# Tuning a minibinder against a 2'-5' RNA ligase family protein

The target is a 2'-5' RNA ligase family protein from Polymorphobacter, or possibly one domain of it.

Target sequence: MTTDPRPLIVTAEFEPAMQGWLEGLRRANYPAELNRVPAHLTLFHAIPGSAEAEVARRLALLTAQAPPLPARLAGVKSLGRGVAIRIECAALDGLREELADALWLLLSAQDRAGVQLHVTVQNKAEPPAVKRALASLTPLPERPTHIAALRLWRYLGGPWEALGRWPFRGRVR

The binding site spans the target's N-terminal loop (Thr3 to Pro7), a strand surface bearing Ile9, Tyr155 and Trp160, and loops around Pro48 and Ser108. Arg26 and Lys124 add positive charge. The binder is a helical miniprotein of 72 residues.

Starting binder: EESAFMEQVRRGVRRIRRLMREHGIEDPDVEAMLDAFDDADEEDFEILAGFFDEDSPQFRQVLARLERRAAR

Modelled complex:
């Protein structure tokens, strides 16, 4: 009867070096009181909280079947009052579509429409700070990276509650 | 025009607030989402827009929860 109404969020996590670099960018560019979650690459924004077990099961299956996913930094974009780094990862795009098909009846219009993969590293900034951040990130580092894991969270109204983490393990031997 | 989606989200917020106010419903988890919407940055808004979109399955489940509490 009474299921948790708070929405579920599905994200991707980079290998440690890239993840740490993105975390450092958030620390430098977010007001401390707003930097409440790790740097993240969102796949689904608001899945019903009642679906936690089904989503977790599907994330476990997907990550058990695939190796870490090669990815690259593909540009920087202004969000008006902030900055995001665009990410290219064709394997993650495909995996997201597969998961969206499986969860279709649970998805909002926003999540059904798809996602442009990105990591927000600055928010709530004034125009001069945004301009400086854009300049400092142009050019982006040319370093290969990969998506190392998928994560599940519950949105609490600012903070997020960690519900699970699944490393990609398909080629680990 | 660009704000048809925003209009849907705002309608969802108003509907939930009205239902809770009219029936004296206290639901801390839904109240936290309403409070977060008032102060949302862009990241929070992406989540909350999905939560309050009147056409989403998420919103339907929340509405049904509140309507059940309002029933006499």
């Amino acid at each position: 009867m009474t299921t948790d109404p708070r929405p579920l969020i599905v994200t991707a996590e980079f290998e440690p070096a890239m993840q740490g670099w993105l975390e450092g960018l958030r620390r430098a560019n977010y007001p401390a009181e707003l930097n409440r979650v790790p740097a993240h690459l969102t796949l689904f924004h608001a899945i019903p909280g009642s679906a936690e077990a089904e989503v977790a099961r599907r994330l476990a299956l997907l990550t058990a079947q695939a190796p870490p996913l090669p990815a690259r930094l593909a540009g920087v974009k202004s969000l008006g009052r902030g900055v995001a780094i665009r990410i290219e990862c064709a394997a993650l795009d495909g995996l997201r579509e597969e998961l969206a098909d499986a969860l279709w009846l649970l998805l909002s219009a926003q999540d059904r429409a798809g996602v442009q993969l990105h990591v927000t590293v600055q928010n709530k900034a004034e125009p001069p700070a945004v301009k400086r951040a854009l300049a400092s990130l142009t050019p982006l580092p040319e370093r290969p990276t990969h998506i190392a894991a998928l994560r599940l969270w519950r949105y609490l109204g600012g903070p997020w509650e960690a519900l699970g983490r699944w490393p990609f393990r398909g080629r680990v031997r | 025009e660009e704000s048809a989606f925003m209009e849907q989200v705002r309608r969802g917020v108003r509907r939930i607030r009205r239902l809770m106010r009219e029936h004296g419903i206290e639901d801390p988890d839904v109240e936290a989402m309403l409070d977060a919407f008032d102060d949302a940055d862009e990241e929070d808004f992406e989540i909350l827009a999905g939560f309050f979109d009147e056409d989403s399955p998420q919103f339907r489940q929340v509405l049904a929860r509140l309507e059940r509490r309002a029933a006499r």

All structures and effects described here are computational predictions, evaluated where the two proteins meet, and none is measured. Each trial makes substitutions in the best design so far, called the parent, and is compared with it.

## Helix 2 and the start of helix 3

Trial 1 makes A36G and D39N. This variant is predicted to be a much weaker binder than its parent. The binder's Ala36 rests against target Tyr155 and Gly157, whereas glycine only grazes Leu156 and Gly157. Position 39 trades a faint contact with target Lys124 for one with Gly157. Removing the alanine's methyl group plausibly costs both packing and helix stability, though the lost charge at 39 may contribute.

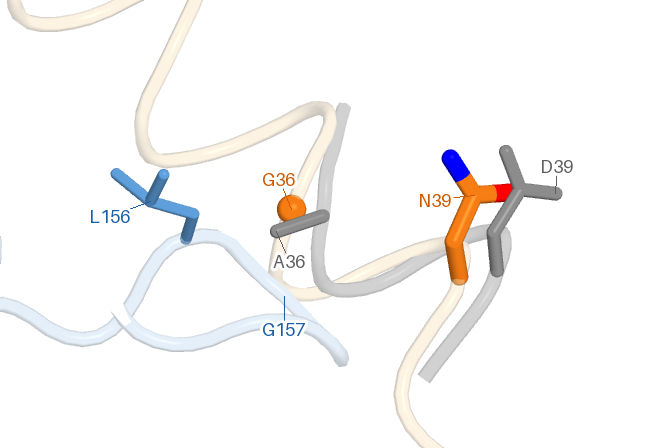
A36G and D39N near target Leu156 and Gly157, with the old binder laid onto the new pose, old side chains in gray, new ones in orange and target residues in blue. Dashes in these pictures mark polar contacts in a single prediction; only those that persist from model to model count as bonds in the text.

Trial 2 pairs E42D with R68Q, and their predicted effect is to leave binding about as it is. Binder residue 42 just brushes target Leu79 and Asn123 as either acid, and residue 68 has no lasting contact before or after. The parent is kept.

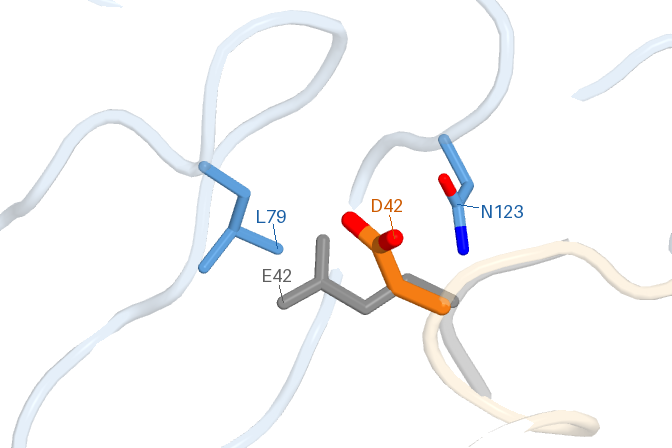
E42D beside target Leu79 and Asn123.

Trial 3 combines E42D, E43Y and I47V. In the prediction, this form performs far worse than the parent, and it cannot be placed reliably on the target. The parent's Glu43 makes a salt bridge with target Arg26 and a hydrogen bond with Tyr30, while its Ile47 nestles among target Ile9, Tyr155 and Trp160. Tyrosine removes the charge, and valine offers less hydrophobic bulk. Since E42D was just tolerated, these two are the likelier causes.

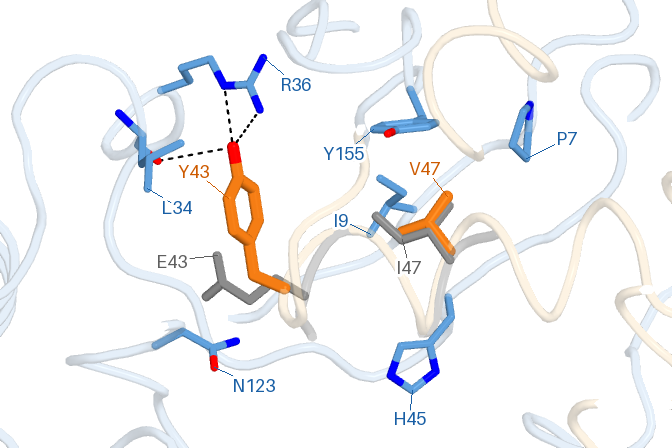
E43Y and I47V, with target residues including Ile9, His45, Asn123 and Tyr155.

Trial 4 introduces D29W, A32S and M33W. Together they greatly weaken predicted binding, leaving the binder's position uncertain. In the parent, Asp29 pairs with target Arg6, Ala32 skims Leu156 and Gly157, and Met33 lies across Arg6, Pro7, Tyr155 and Leu156. Two rigid tryptophans may be too bulky for a helix face this close to the target, but the individual effects cannot be separated.

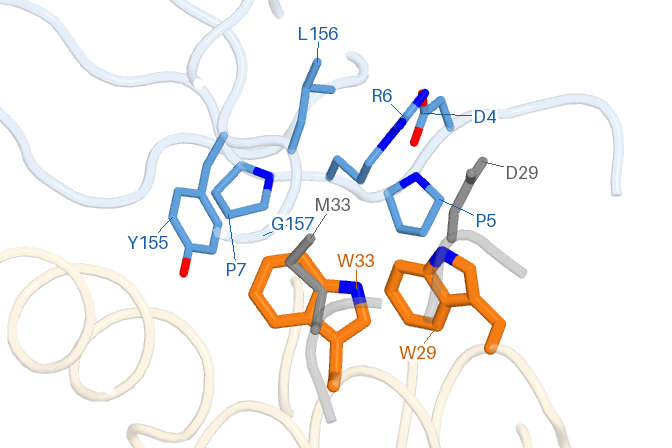
D29W and M33W beside target Asp4 to Pro7 and Tyr155 to Gly157.

## From helix 3 to helix 4

Trial 5 makes L48T and S56G, giving a variant expected to bind much more weakly than the parent. Binder Thr48 still touches target Tyr155, as leucine did, but Gly56 loses the serine's contact with Ser108. Elsewhere, new hydrogen bonds reach target Lys124 and His40, while packing against Pro5, Arg6 and Pro48 disappears. This suggests a shift in how the binder sits, perhaps because threonine is smaller, more polar and less suited to a helix than leucine.

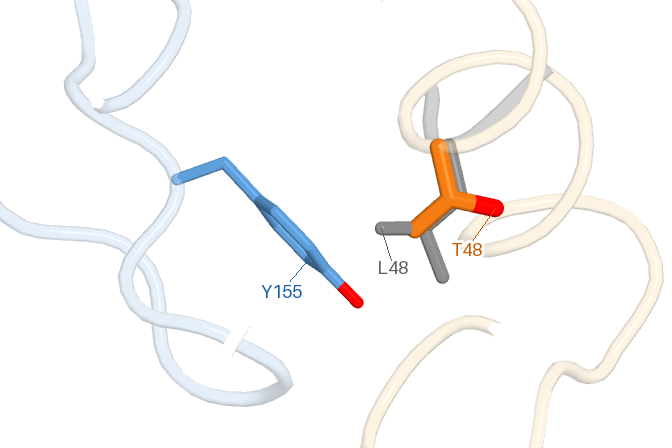
L48T next to target Tyr155.

Trial 6 pairs A36T with E43A. What they do to predicted binding is weaken it sharply, and no dependable binding mode emerges. Alanine at binder position 43 can neither pair with target Arg26 nor hydrogen bond to Tyr30. Threonine at 36 brings a branched side chain to the spot where a methyl group met Tyr155 and Gly157. Either could account for the loss.

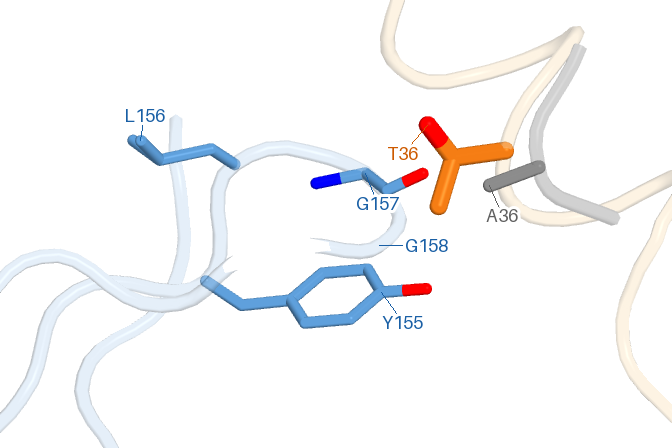
A36T near target Tyr155 to Gly158, with the variant laid onto the parent's pose.

Trial 7 combines L48T and R65L. This form is computed to perform far worse than the parent, again without a trustworthy placement. The binder's Arg65 donates a hydrogen bond to the backbone of target Thr3 and leans on Pro5, and a leucine side chain has no such donor. L48T has now appeared in two poor variants, however, so the arginine's own importance remains unclear.

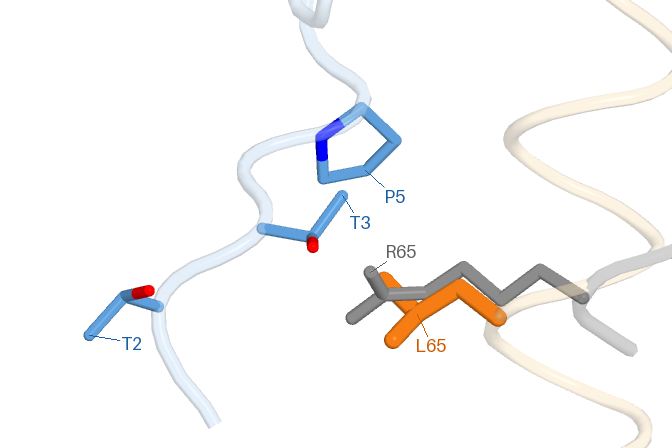
R65L beside target Thr2, Thr3 and Pro5.

## Around the target's N-terminal loop

Trial 8 makes D29R and Q61E, which strengthen predicted binding. Binder position 29 faces opposite charges in target Asp4 and Arg6. Aspartate paired with Arg6 while lying near the like-charged Asp4. Arginine reverses this arrangement, and its long side chain lies along Asp4, Pro5 and Arg6. Binder Glu61 keeps the hydrogen bond to target Ser50 but gives up contact with Pro48. Nearby, binder Gln58 moves its hydrogen bond from the backbone of target Pro5 to that of Ala46.

The fuller contact with the loop may explain the gain, although neither substitution is tested alone. Both are carried forward in the new parent.

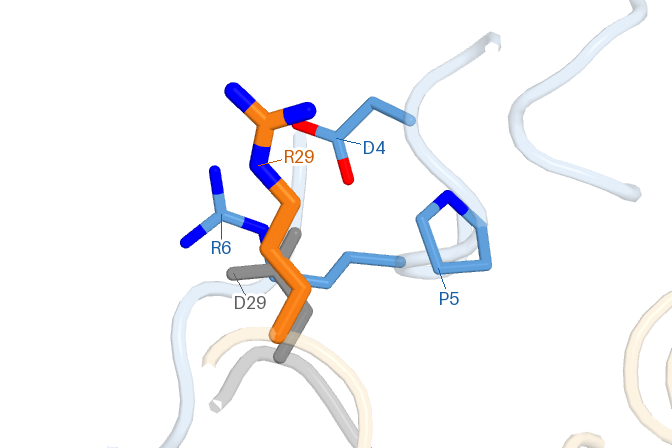
D29R beside target Asp4, Pro5 and Arg6.

Trial 9 pairs E42D with V62A. The result is a far weaker predicted binder than its parent. Shortening binder residue 42 loosens its contact with target Asn123, and Ala62 no longer reaches Pro5, which valine touched lightly. Binder Arg29 also slips off Pro5, Ala36 leaves Tyr155, and Glu46 loses a backbone hydrogen bond with Gln110. Given the earlier tolerance of E42D, V62A is the stronger suspect. The valine may support the binder's own fold, as its slight target contact hardly explains so large a drop.

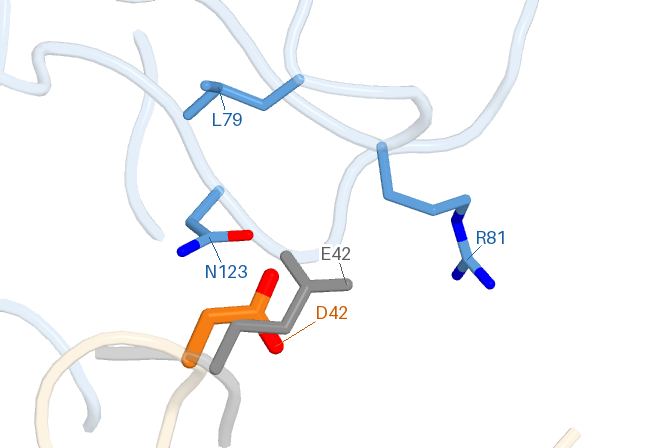
E42D near target Leu79, Arg81 and Asn123.

## The acidic stretch of helix 3 and its surroundings

Trial 10 introduces D44G and E46M, whose computed effect is to leave binding essentially as it is. Binder Gly44 loses the aspartate's hydrogen bond to target Tyr155, and Met46 lies against His45 and Gln110 without the former backbone hydrogen bond. The binder's Ile47 gains contact with His45, while its Glu43 loses the bond to Tyr30. Either these hydrogen bonds matter little or the added packing offsets them. The parent stays.

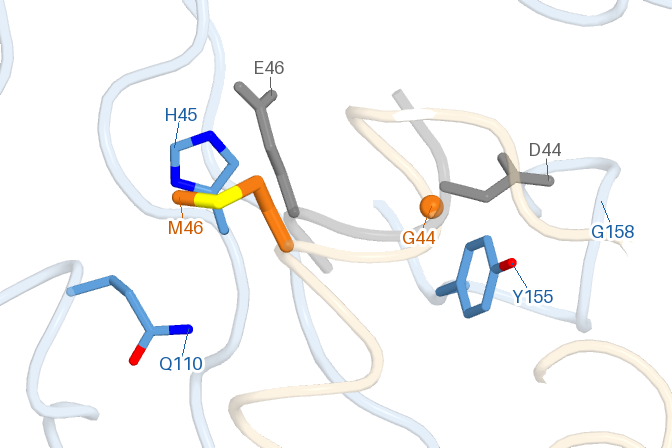
D44G and E46M with target His45, Gln110, Tyr155 and Gly158.

Trial 11 makes A36L and E42I. This form is predicted to fare far worse than the parent, and where it would sit is unclear. Isoleucine replaces an acid that touched target Asn123, and leucine needs much more room than alanine beside Tyr155 and Gly157. Glycine, threonine and leucine at binder position 36 have all appeared in poor variants. That suggests an alanine-sized space, although each came with a second substitution.

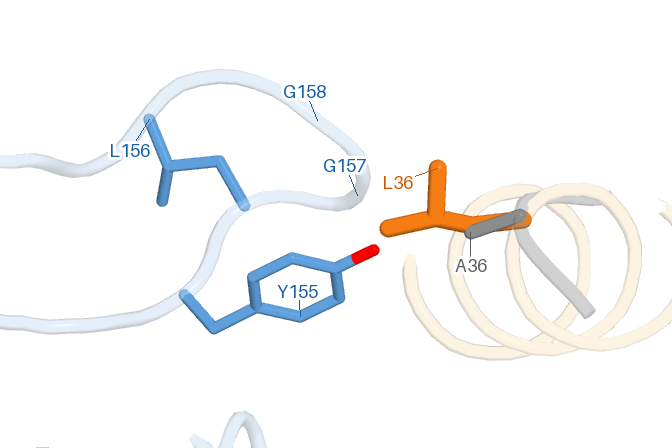
A36L near target Tyr155 to Gly158, with the variant superimposed on the parent's pose.

Trial 12 combines A40S, E42Y and Q58R, which weaken modelled binding severely. Binder Ser40 loses a marginal contact with target Lys124, and Tyr42 meets Leu79 instead of Asn123. Where Gln58 lay against target Ala46, Ile47 and Pro48, arginine retains only Pro48. The adjacent binder Pro57 also loses target Leu106 and Leu107. A long, charged side chain may fit poorly into this largely nonpolar patch, though the other substitutions could share the blame.

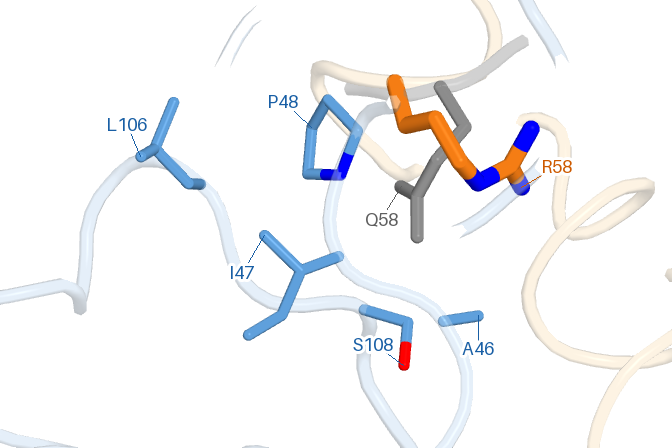
Q58R with target Ala46, Ile47, Pro48, Leu106 and Ser108.

Trial 13 pairs E42Q with E46L. The variant is predicted to be about as effective a binder as the parent. Binder Gln42 makes no persistent target contact. Leu46 rests on target His45 and Gln110 and preserves the backbone hydrogen bond with Gln110. Neither position appears to need its negative charge. Binder Gln58 also loses its bond to the Ala46 backbone at no evident net cost. The parent is retained.

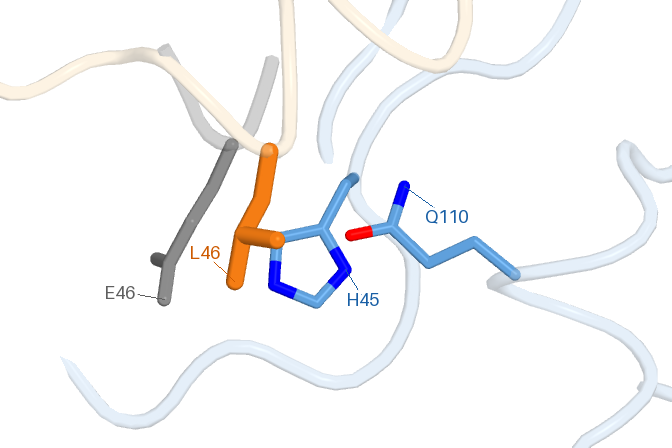
E46L beside target His45 and Gln110.

Trial 14 makes R29Q, D44M and I47L. Their expected effect is to weaken binding greatly, with no reliable arrangement on the target. In the binder, Gln29 cannot form the salt bridge with target Asp4, and Met44 lacks the carboxylate that bonded to Tyr155. Leucine matches the size of binder Ile47 but branches differently, which may spoil its fit against target Pro7, Ile9, Tyr155 and Trp160. Because position 44 tolerated glycine, the changes at 29 and 47 look more suspect, though methionine's bulk could also interfere.

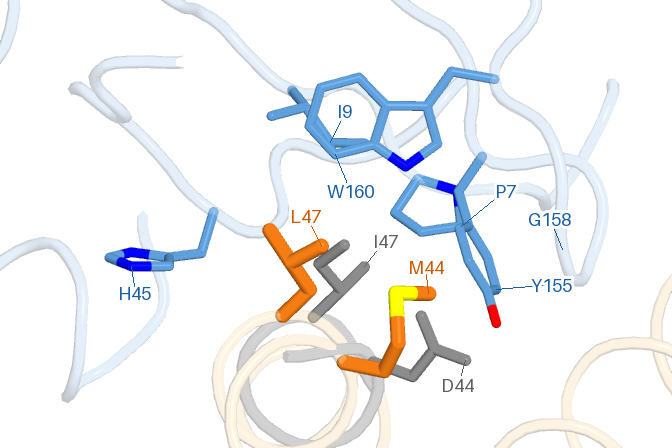
I47L and D44M with target residues including Pro7, Ile9, Tyr155 and Trp160.

## Near the target's Pro7 and Tyr155

Trial 15 combines E42D, F51Y and Q58V. Against the target, this form is predicted to perform better than the parent. Binder Tyr51 keeps the phenylalanine's contact with target Pro7, adds contact with Pro5, and uses its hydroxyl to hydrogen bond to the Pro5 backbone. Val58 gives up the bond to Ala46 but offers a compact hydrophobic surface to target Ile47 and Pro48. Binder Val30 also settles against Pro5, while Asp42 only brushes Leu79 and Asn123.

The gain probably comes from position 51, position 58 or both, since E42D brought no benefit in earlier combinations. All three substitutions pass into the new parent.

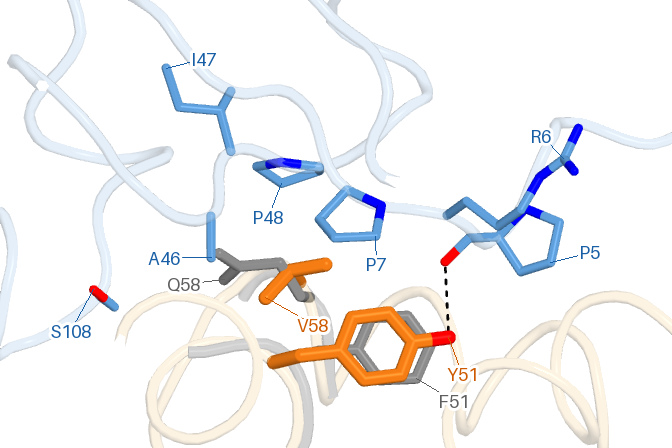
F51Y and Q58V with target Pro5 to Pro7, Ala46 to Pro48, and Ser108.

Trial 16 introduces M33L and D44E, which leave predicted binding about unchanged. Binder Leu33 holds on to target Arg6 and Tyr155 but not Leu156, and Glu44 preserves the hydrogen bond to Tyr155. Binder Ala36 loses contact with that tyrosine, while Glu46 gains a hydrogen bond to His45. These conservative swaps seem to trade small gains for small losses, and the parent stays.

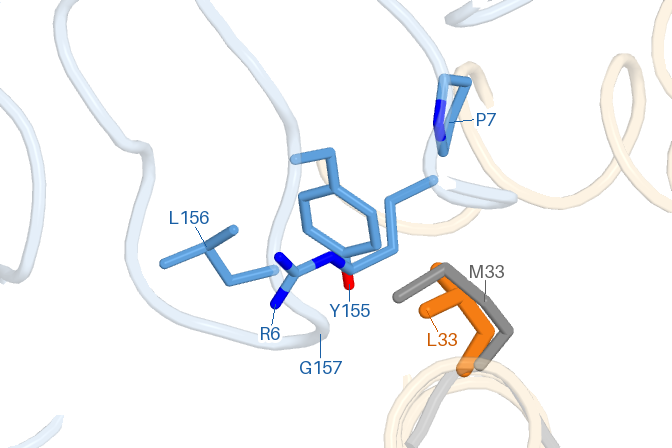
M33L with target Arg6, Pro7 and Tyr155 to Gly157.

Trial 17 pairs L19F with D44E. In the model, this variant binds about as well as its parent. Binder position 19, in helix 1, stays clear of the target with either side chain. Glu44 again hydrogen bonds to target Tyr155, though with less packing, and the bond from Glu46 to His45 reappears. Neither substitution is kept.

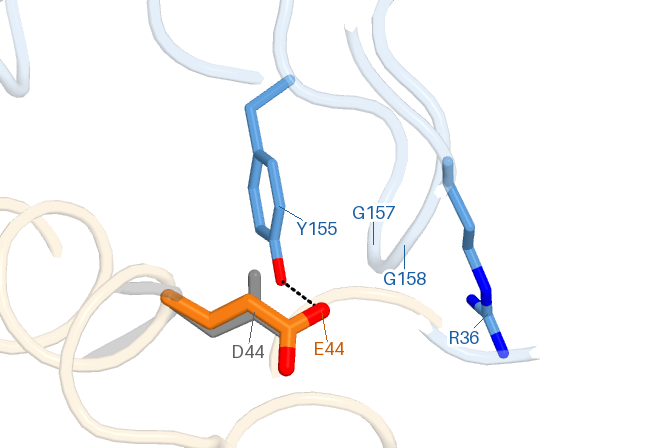
D44E near target Arg36, Tyr155, Gly157 and Gly158.

## What this target asks of a binder

The best design is the one from trial 15, carrying D29R, E42D, F51Y, Q58V and Q61E. It is predicted to bind better than the starting design, and its interface is modelled with confidence.

Final binder: EESAFMEQVRRGVRRIRRLMREHGIEDPRVEAMLDAFDDADDEDFEILAGYFDEDSPVFREVLARLERRAAR

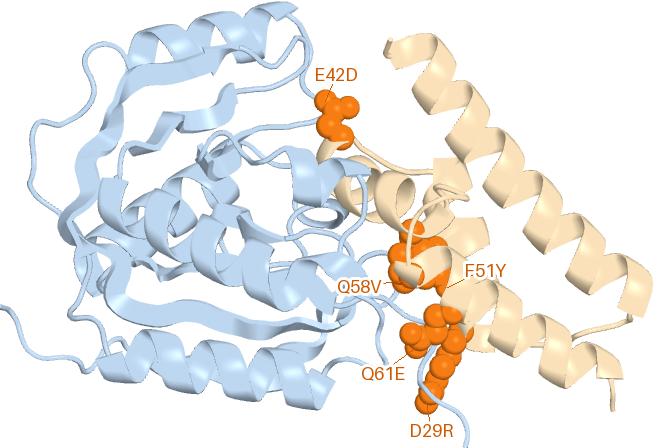
The final complex, with the target in pale blue, the binder in pale orange and the side chains that differ from the start as orange spheres.

The predictions favor close-fitting nonpolar side chains around target Tyr155: alanine at binder position 36, isoleucine at 47, leucine at 48, and methionine or leucine at 33. Along the target's N-terminal loop, they favor arginine at 29 to pair with Asp4 and tyrosine at 51 to reach the Pro5 backbone, supported by Val30, Val62 and Arg65. Glutamate at 43 complements target Arg26. A compact valine at 58 suits target Ile47 and Pro48, with Glu61 bonding to Ser50 nearby.

Binder positions 42, 44 and 46 are more forgiving, accepting aspartate or glutamine, glycine or glutamate, and methionine or leucine, respectively. The predictions disfavor resizing Ala36, removing the charge at 43, reshaping or shrinking the side chains at 47, 48 and 62, and placing tryptophans at 29 and 33 or arginine at 58. Because every trial changes several residues at once, these preferences for individual positions remain inferences.